An arginine sits on a helix beside a glutamine and a phenylalanine, with an acidic loop and a patch of strand residues nearby. This is the site in question on our target, a DM13 domain-containing protein from Cyanophyceae, and the binder is a nanobody. Every structure and outcome here is computed, and no binding has been measured.

Target sequence: MKLKSLAIFSTTALLLASCVGGTPSSQSSVPEASPTPAVSTETPMAQDIKPSGDFVAGEHPTQGMVRVVTENGQRYLDFDEAFKTDEGPDLFVLLHREQTPKSYQADNYVNLGELQQVSGTQRYAIPAEVNLADFGSVVIWCRQFNATFGYAALGT

Starting nanobody: QVQLVETGGGLVQPGGSLRLSCTASGFTFTKVIDNWVRQAPGKGLEWLSSITVETGRILYADSVKGRFTISRDNAKNTLYLQMNSLQPDDTAVYFCAKMVDLGIDSALVYWGQGTQVTVSS

Computed backbone of the complex, before any changes:
Amino acid sequence: MKLKSLAIFSTTALLLASCVGGTPSSQSSVPEASPTPAVSTETPMAQDIKPSGDFVAGEHPTQGMVRVVTENGQRYLDFDEAFKTDEGPDLFVLLHREQTPKSYQADNYVNLGELQQVSGTQRYAIPAEVNLADFGSVVIWCRQFNATFGYAALGT
Amino acid sequence: QVQLVETGGGLVQPGGSLRLSCTASGFTFTKVIDNWVRQAPGKGLEWLSSITVETGRILYADSVKGRFTISRDNAKNTLYLQMNSLQPDDTAVYFCAKMVDLGIDSALVYWGQGTQVTVSS
Repeated sequence: MKLKSLAIFSTTALLLASCVGGTPSSQSSVPEASPTPAVSTETPMAQDIKPSGDFVAGEHPTQGMVRVVTENGQRYLDFDEAFKTDEGPDLFVLLHREQTPKSYQADNYVNLGELQQVSGTQRYAIPAEVNLADFGSVVIWCRQFNATFGYAALGT
Repeated sequence: QVQLVETGGGLVQPGGSLRLSCTASGFTFTKVIDNWVRQAPGKGLEWLSSITVETGRILYADSVKGRFTISRDNAKNTLYLQMNSLQPDDTAVYFCAKMVDLGIDSALVYWGQGTQVTVSS
């Protein structure tokens, strides 16, 4: 068979995008989240009890921590300086509805944009309309190969 | 119909070099990332390098950085991989893959049939 056309929706060319080495088993639940001030209401320094999580490997080594912060009414995902993942093409940062991402249909995630760099501190704006209670993880996703590089379950 | 054909594989001794080519026909897209990917015997796929056709941005996997060089001839729509300092664990089938960017959540990937590279004394 010479040619394969792949759609990102669910028909991955599984023959080519192997998940064998990347079976994550993370169930690291940190208890708890914060008081959810209704959207963007922040008490100053209030609360560092915000959704956060440690990155774990998916199909690629991935480490570091991510947390939600609010500054001047705008919410962000902040990666810490220990963040690191592998080089790869076409990498994106997602908020995903599942704590352990299993599929990438468009209604399962919000795309926050291309990964800025494979290591170090970086920041991603969270759109104001996003209800964080609906999302279980932050994901580093290779769109073209439909590969989960790594993810961080939020508030677990 | 889109067709990608890899050439340039073969048997080479450790320390040797090969240059792979991937020639596209029927391919008219402009928002494209070109990739080289390999599959060693009994292993999964390993991404090696990519070049974004529109911008020229190049990326390498750590496993090949410094030894492999990706390039394109835009006039011939041909993708190249120069592989130097080859070692036995570079033995694999090498594929070119062209990802067409259809929007932030959507992409289409075309694959070649692959070319065998064997590094052996």

Numbering is sequential along each chain, not by an antibody scheme. In the starting model, CDR3 meets target Arg143 with a salt bridge from Asp101 and backbone hydrogen bonds from Gly103 and Ile104. The nanobody's framework residues Trp47 and Trp111 lie against target Phe145. Each step mutates the template, meaning the best nanobody so far.

We begin with N35Q+L108M, and the modelled interface deteriorates sharply. In CDR1, Asn35 hydrogen-bonds to target Gln144, while Leu108 in CDR3 has no stable partner. The variant cannot be placed reliably. Glutamine's extra methylene may push the amide out of register, though the two mutations are not separated.

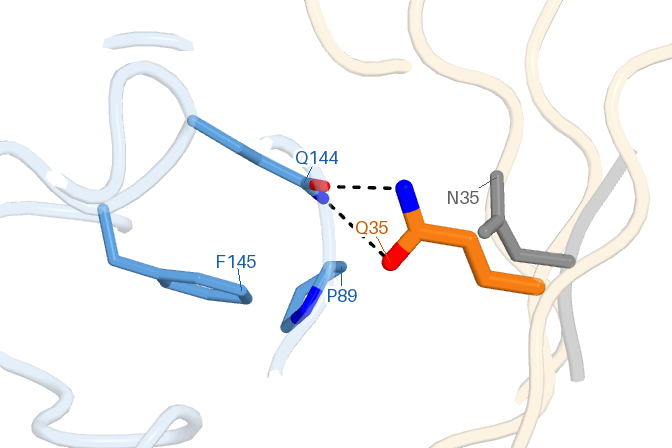
N35Q, with the old side chain gray, the new one orange, and target Pro89, Gln144 and Phe145 blue. Only one of the repeated predictions is pictured each time, with dashes for its possible hydrogen bonds; a bond that most other predictions lack is treated as absent in the text.

S50E+D101L+G103N is also far inferior by the score, with no dependable binding mode. Leucine cannot replace the salt bridge from binder Asp101 to target Arg143, a likely cost. In CDR2, Ser50 only grazes target Pro89, but glutamate there would bring negative charge toward an acidic loop.

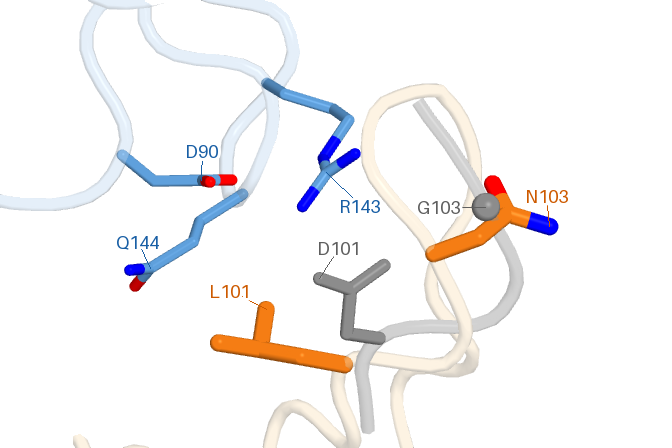
D101L and G103N beside target Asp90, Arg143 and Gln144.

With G103E+Y110R, the interface deteriorates badly. Binder Gly103 bonds to target Arg143 through its backbone, and binder Tyr110 makes no lasting contact. A glutamate near that arginine looks attractive, yet the model finds no convincing arrangement, and the contacts do not say why.

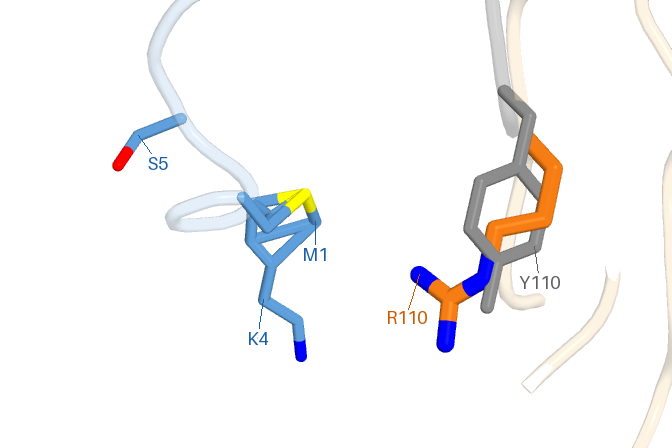
Y110R with target Met1, Lys4 and Ser5.

M99V+L108Y scores as inferior to the template. In CDR3, Met99 spans target Asp90 and Gln144, whereas the shorter valine reaches only Gln144 in a shifted pose. The new Tyr108 just brushes target Leu6 and Ala7, probably too little to compensate.

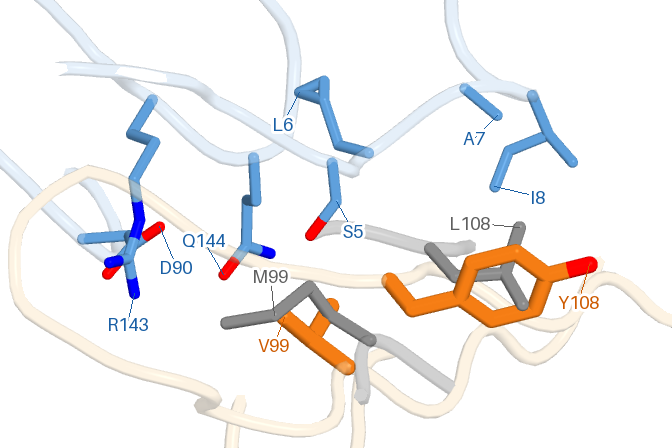
M99V and L108Y with target Leu6, Ala7, Asp90 and Gln144.

G103R+D105P+Y110V brings a large deterioration, and the docking becomes uncertain. In the template, CDR3's Asp105 rests against target Tyr109 and hydrogen-bonds to it. Proline removes that polar side chain and constrains the loop, while the new arginine would sit near target Arg143. Either could be responsible.

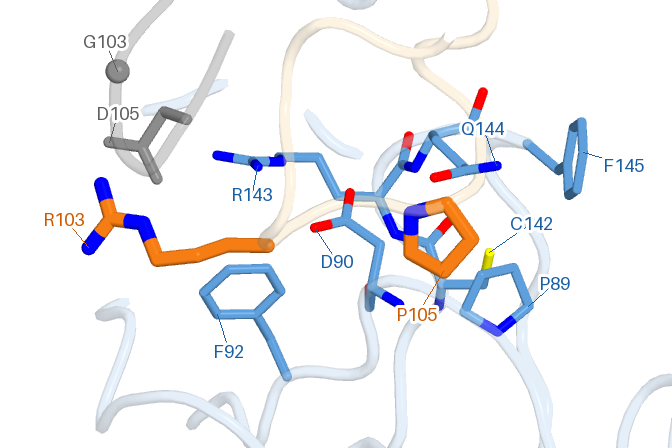
D105P and G103R, laid onto the earlier pose, near target Asp90, Phe92 and Arg143.

L59F+D101L+G103A likewise comes out far inferior, without a trustworthy pose. Leu59 in CDR2 only skims the target loop from Glu87 to Pro89. As in the second step, the salt bridge to target Arg143 is sacrificed, which makes D101L a suspect without isolating it.

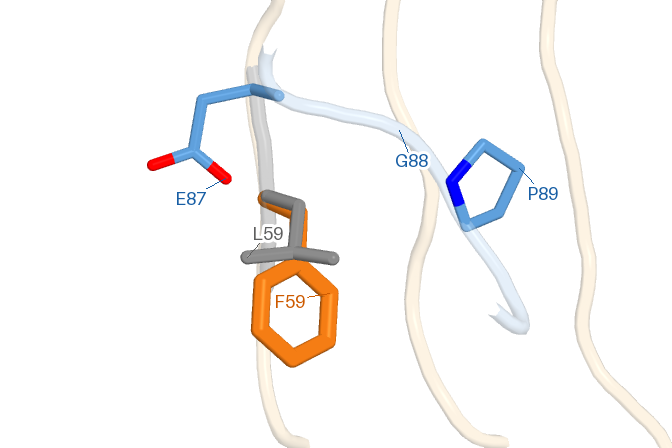
L59F, laid onto the earlier pose, by target Glu87, Gly88 and Pro89.

The next step is D105N alone, and the modelled interface improves. Asparagine keeps the packing and hydrogen bond with target Tyr109 and adds a bond to target Asn111. The pose adjusts, bringing CDR1's Ile33 against target Asp90. An amide can both donate and accept hydrogen bonds, which may suit these neutral polar partners. This variant becomes the template.

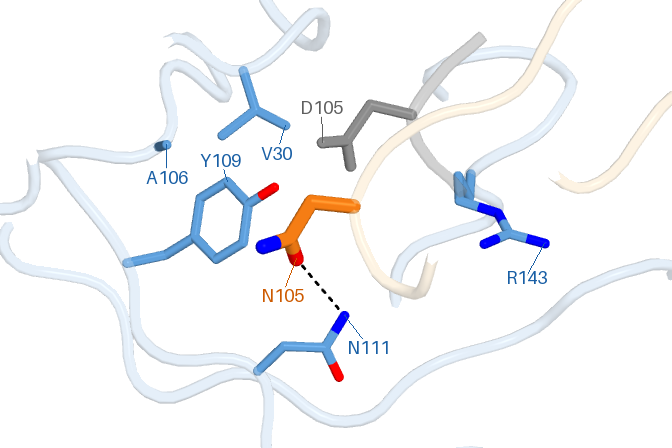
D105N with target Tyr109, Asn111 and Arg143.

Against it, S50T+D101Y+S106N is far inferior by the score. The two binder serines make only glancing contacts, with target Pro89 and Arg143 respectively, so the clearest loss is again the Asp101 carboxylate. No reliable complex emerges, consistent with a need for that charge pair.

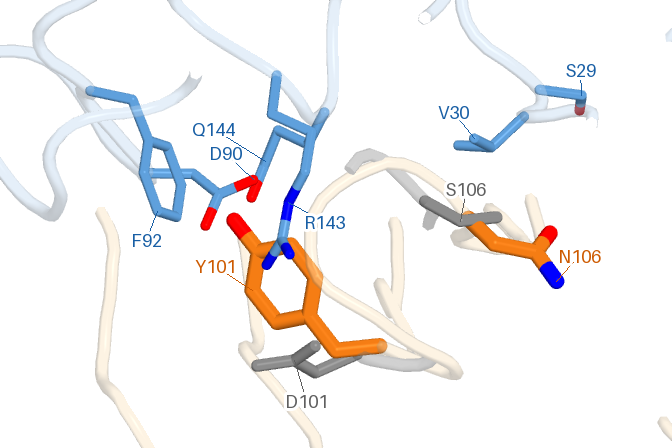
D101Y and S106N, laid onto the earlier pose, near target Asp90, Phe92 and Arg143.

The step R57H+N105D+A107S makes the interface deteriorate. Histidine loses binder Arg57's faint touch on target Glu114, and serine loosens binder Ala107's packing against target Arg143. The restored aspartate still bonds to target Tyr109 and Asn111, so those bonds alone cannot explain asparagine's advantage. The shifted pose does lose a backbone bond from binder Ile104 to target Asn111.

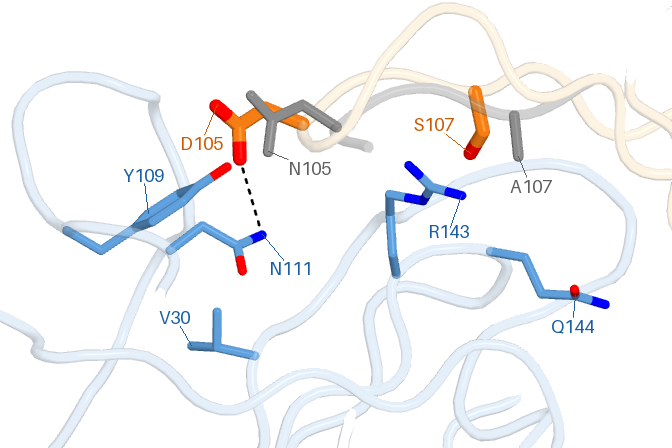
N105D and A107S among target Tyr109, Asn111, Arg143 and Gln144.

I33R+G103S+V109I proves superior by the score. Where binder Ile33 simply leans on target Asp90, arginine adds a salt bridge, at the price of approaching the like charge of target Arg143. The new Ser103 preserves the backbone bond to that arginine. Binder residue 109 moves from target Gln144 to Phe145, joined by framework Val37, while binder Met99 leaves Asp90. Charge pairing and hydrophobic burial may both help, and all three mutations carry forward.

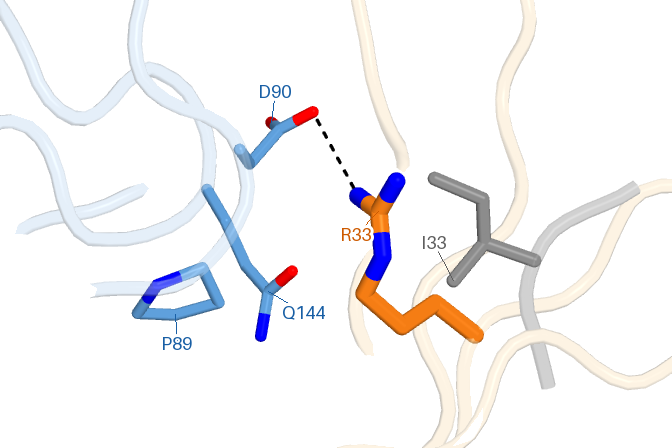
I33R beside target Pro89, Asp90 and Gln144.

With M99W+S106G+I109V, the modelled interface deteriorates severely and the placement is no longer credible. Tryptophan may be too bulky where binder Met99 meets target Gln144. Valine also trims the side chain covering target Phe145, and glycine could slacken CDR3.

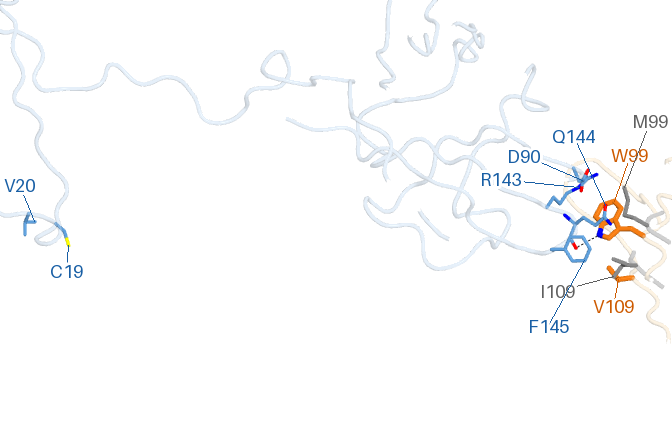
M99W and I109V with target Asp90, Arg143, Gln144 and Phe145.

N105S by itself is inferior to the template. Serine holds on to target Tyr109 but drops the hydrogen bond to target Asn111 as the pose moves. It is probably too short to serve both partners.

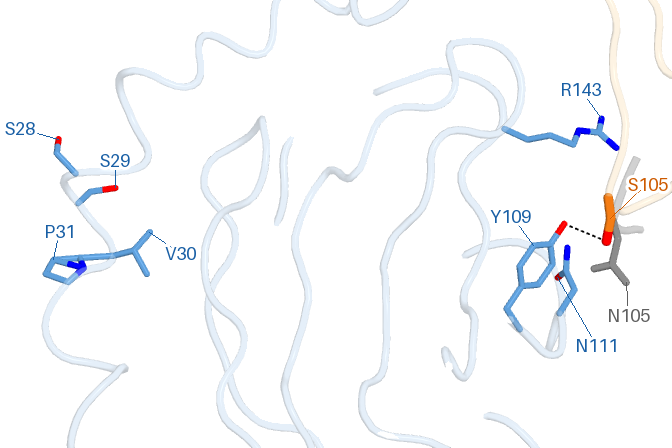
N105S near target Tyr109, Asn111 and Arg143.

For I104T+N105E, the deterioration is large. Binder Ile104 normally nestles against target Phe92 and Asn111, with its backbone bonded to Asn111 and Arg143. In the altered pose, threonine scarcely reaches Arg143, and glutamate gives up target Tyr109 and Asn111 for a marginal touch on target Ala106. This stretch of CDR3 appears to have lifted off the strands.

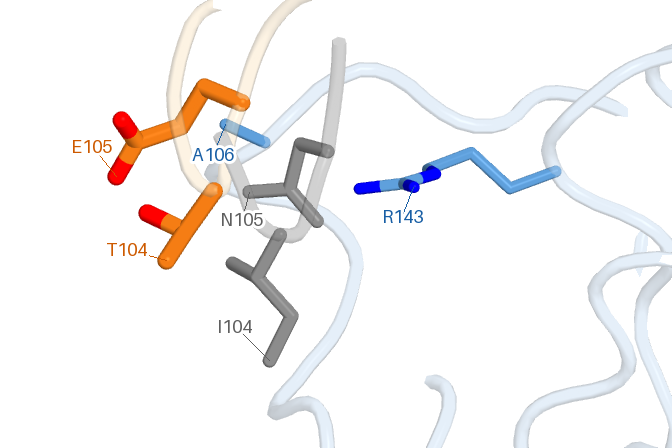
I104T and N105E, with the old binder laid onto the new pose, near target Ala106 and Arg143.

N105S+I109V is inferior by the score. This time serine lies against target Tyr109 with neither hydrogen bond, and valine leaves target Phe145 for slight contact with Gln144. Both shorter side chains seem to give something up.

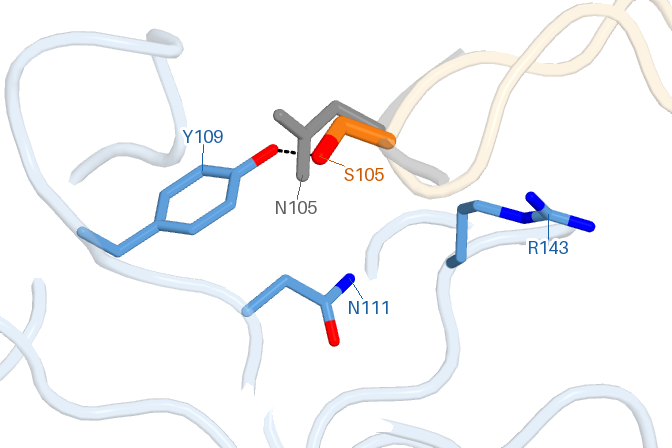
N105S, with the old binder laid onto the new pose, by target Tyr109, Asn111 and Arg143.

I104L leaves the score essentially unchanged. Leucine reproduces the packing against target Phe92 and Asn111 and both backbone bonds, suggesting that either isomer fits. Binder Arg57 gains a salt bridge to target Glu114, while binder Val37 leaves target Phe145. The template stays as it is.

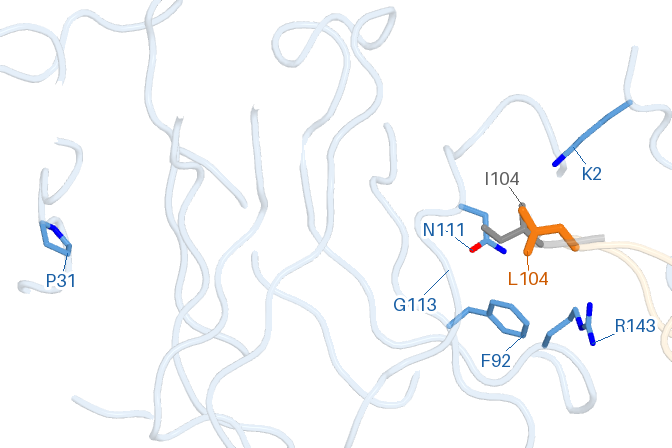
I104L with target Phe92, Asn111 and Arg143.

I104A+N105Q+S106G is far inferior. The nanobody repositions, and none of the three new residues keeps a stable contact. Alanine presumably lacks the bulk to cover target Phe92, although the neighbouring mutations may share the blame.

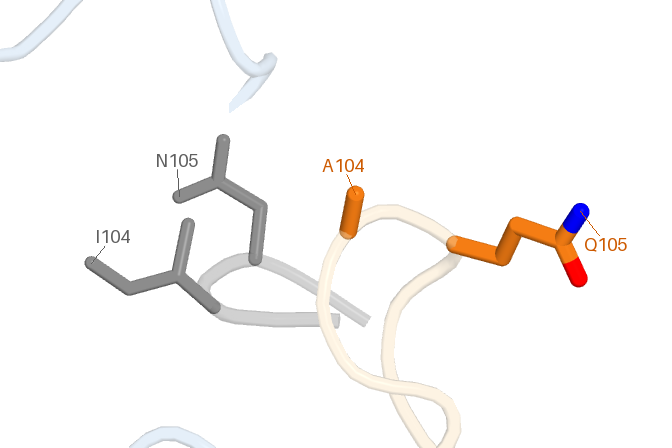
I104A and N105Q, with the old binder laid onto the new pose and no target residue close enough to draw.

With M99T+I104L, the modelled interface improves, and both mutations enter the template. Threonine retains methionine's packing against target Gln144 and adds a hydrogen bond to it. Leucine keeps isoleucine's contacts, and binder Val37 again leaves target Phe145. Since I104L alone is neutral, the gain probably comes from threonine, possibly in concert with leucine.

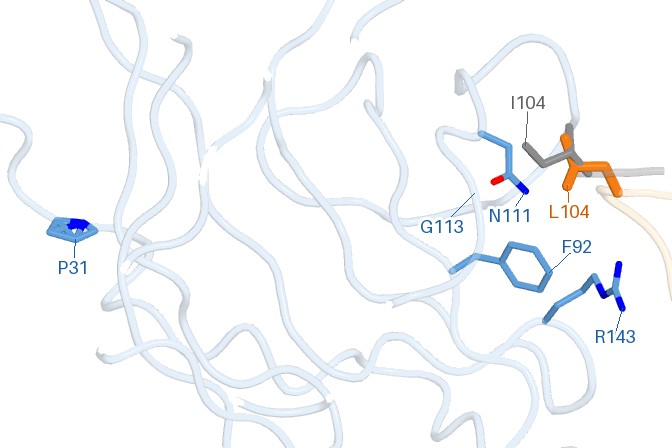
I104L among target Pro31, Phe92, Asn111 and Arg143.

S103N scores about level with the template and is not kept. Despite a shift in pose, asparagine makes the same backbone bond to target Arg143 as serine. A main-chain contact plausibly leaves some freedom in the side chain.

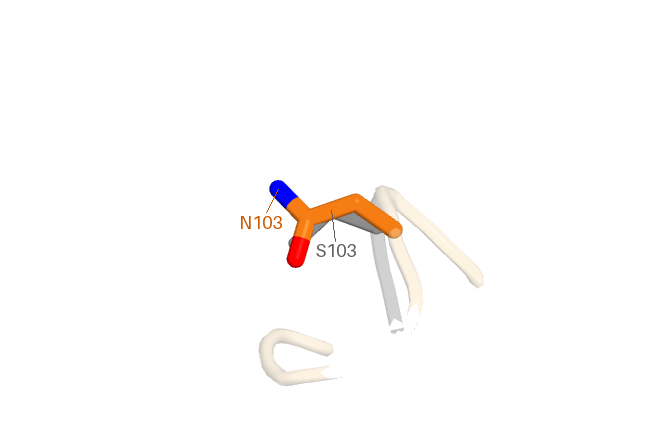
S103N, with no target residue near enough to draw.

The best design is therefore I33R+M99T+G103S+I104L+D105N+V109I. It is far superior to the start by the score, and its interface is predicted with confidence.

Final nanobody: QVQLVETGGGLVQPGGSLRLSCTASGFTFTKVRDNWVRQAPGKGLEWLSSITVETGRILYADSVKGRFTISRDNAKNTLYLQMNSLQPDDTAVYFCAKTVDLSLNSALIYWGQGTQVTVSS

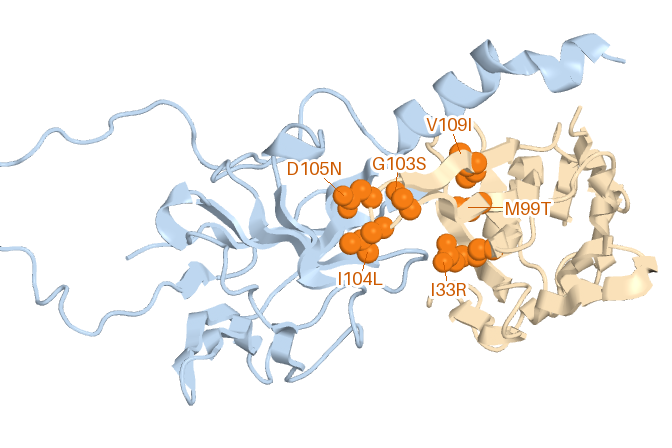
The final complex, with the target pale blue, the binder pale orange and the side chains that differ from the start as orange spheres.

The predictions favour a binder that surrounds the target's helix. Target Arg143 takes a salt bridge from Asp101, backbone bonds from binder positions 103 and 104, and packing from Ala107. Target Gln144 is served by hydrogen bonds from the binder's Asn35, Thr99 and Arg33, the last also pairing with target Asp90. Target Phe145 is covered by the nanobody's hydrophobic Trp47, Ile109 and Trp111, with Trp47 also lying along the acidic loop. On the strands, the models prefer leucine or isoleucine at binder position 104 against target Phe92, and asparagine at 105 for target Tyr109 and Asn111.

Serine and aspartate are both predicted to be poorer than asparagine at binder position 105. The other warnings come from combined mutations and are less certain: avoid removing the charge at 101, lengthening Asn35, putting a bulky ring at 99, or making 104 small or polar.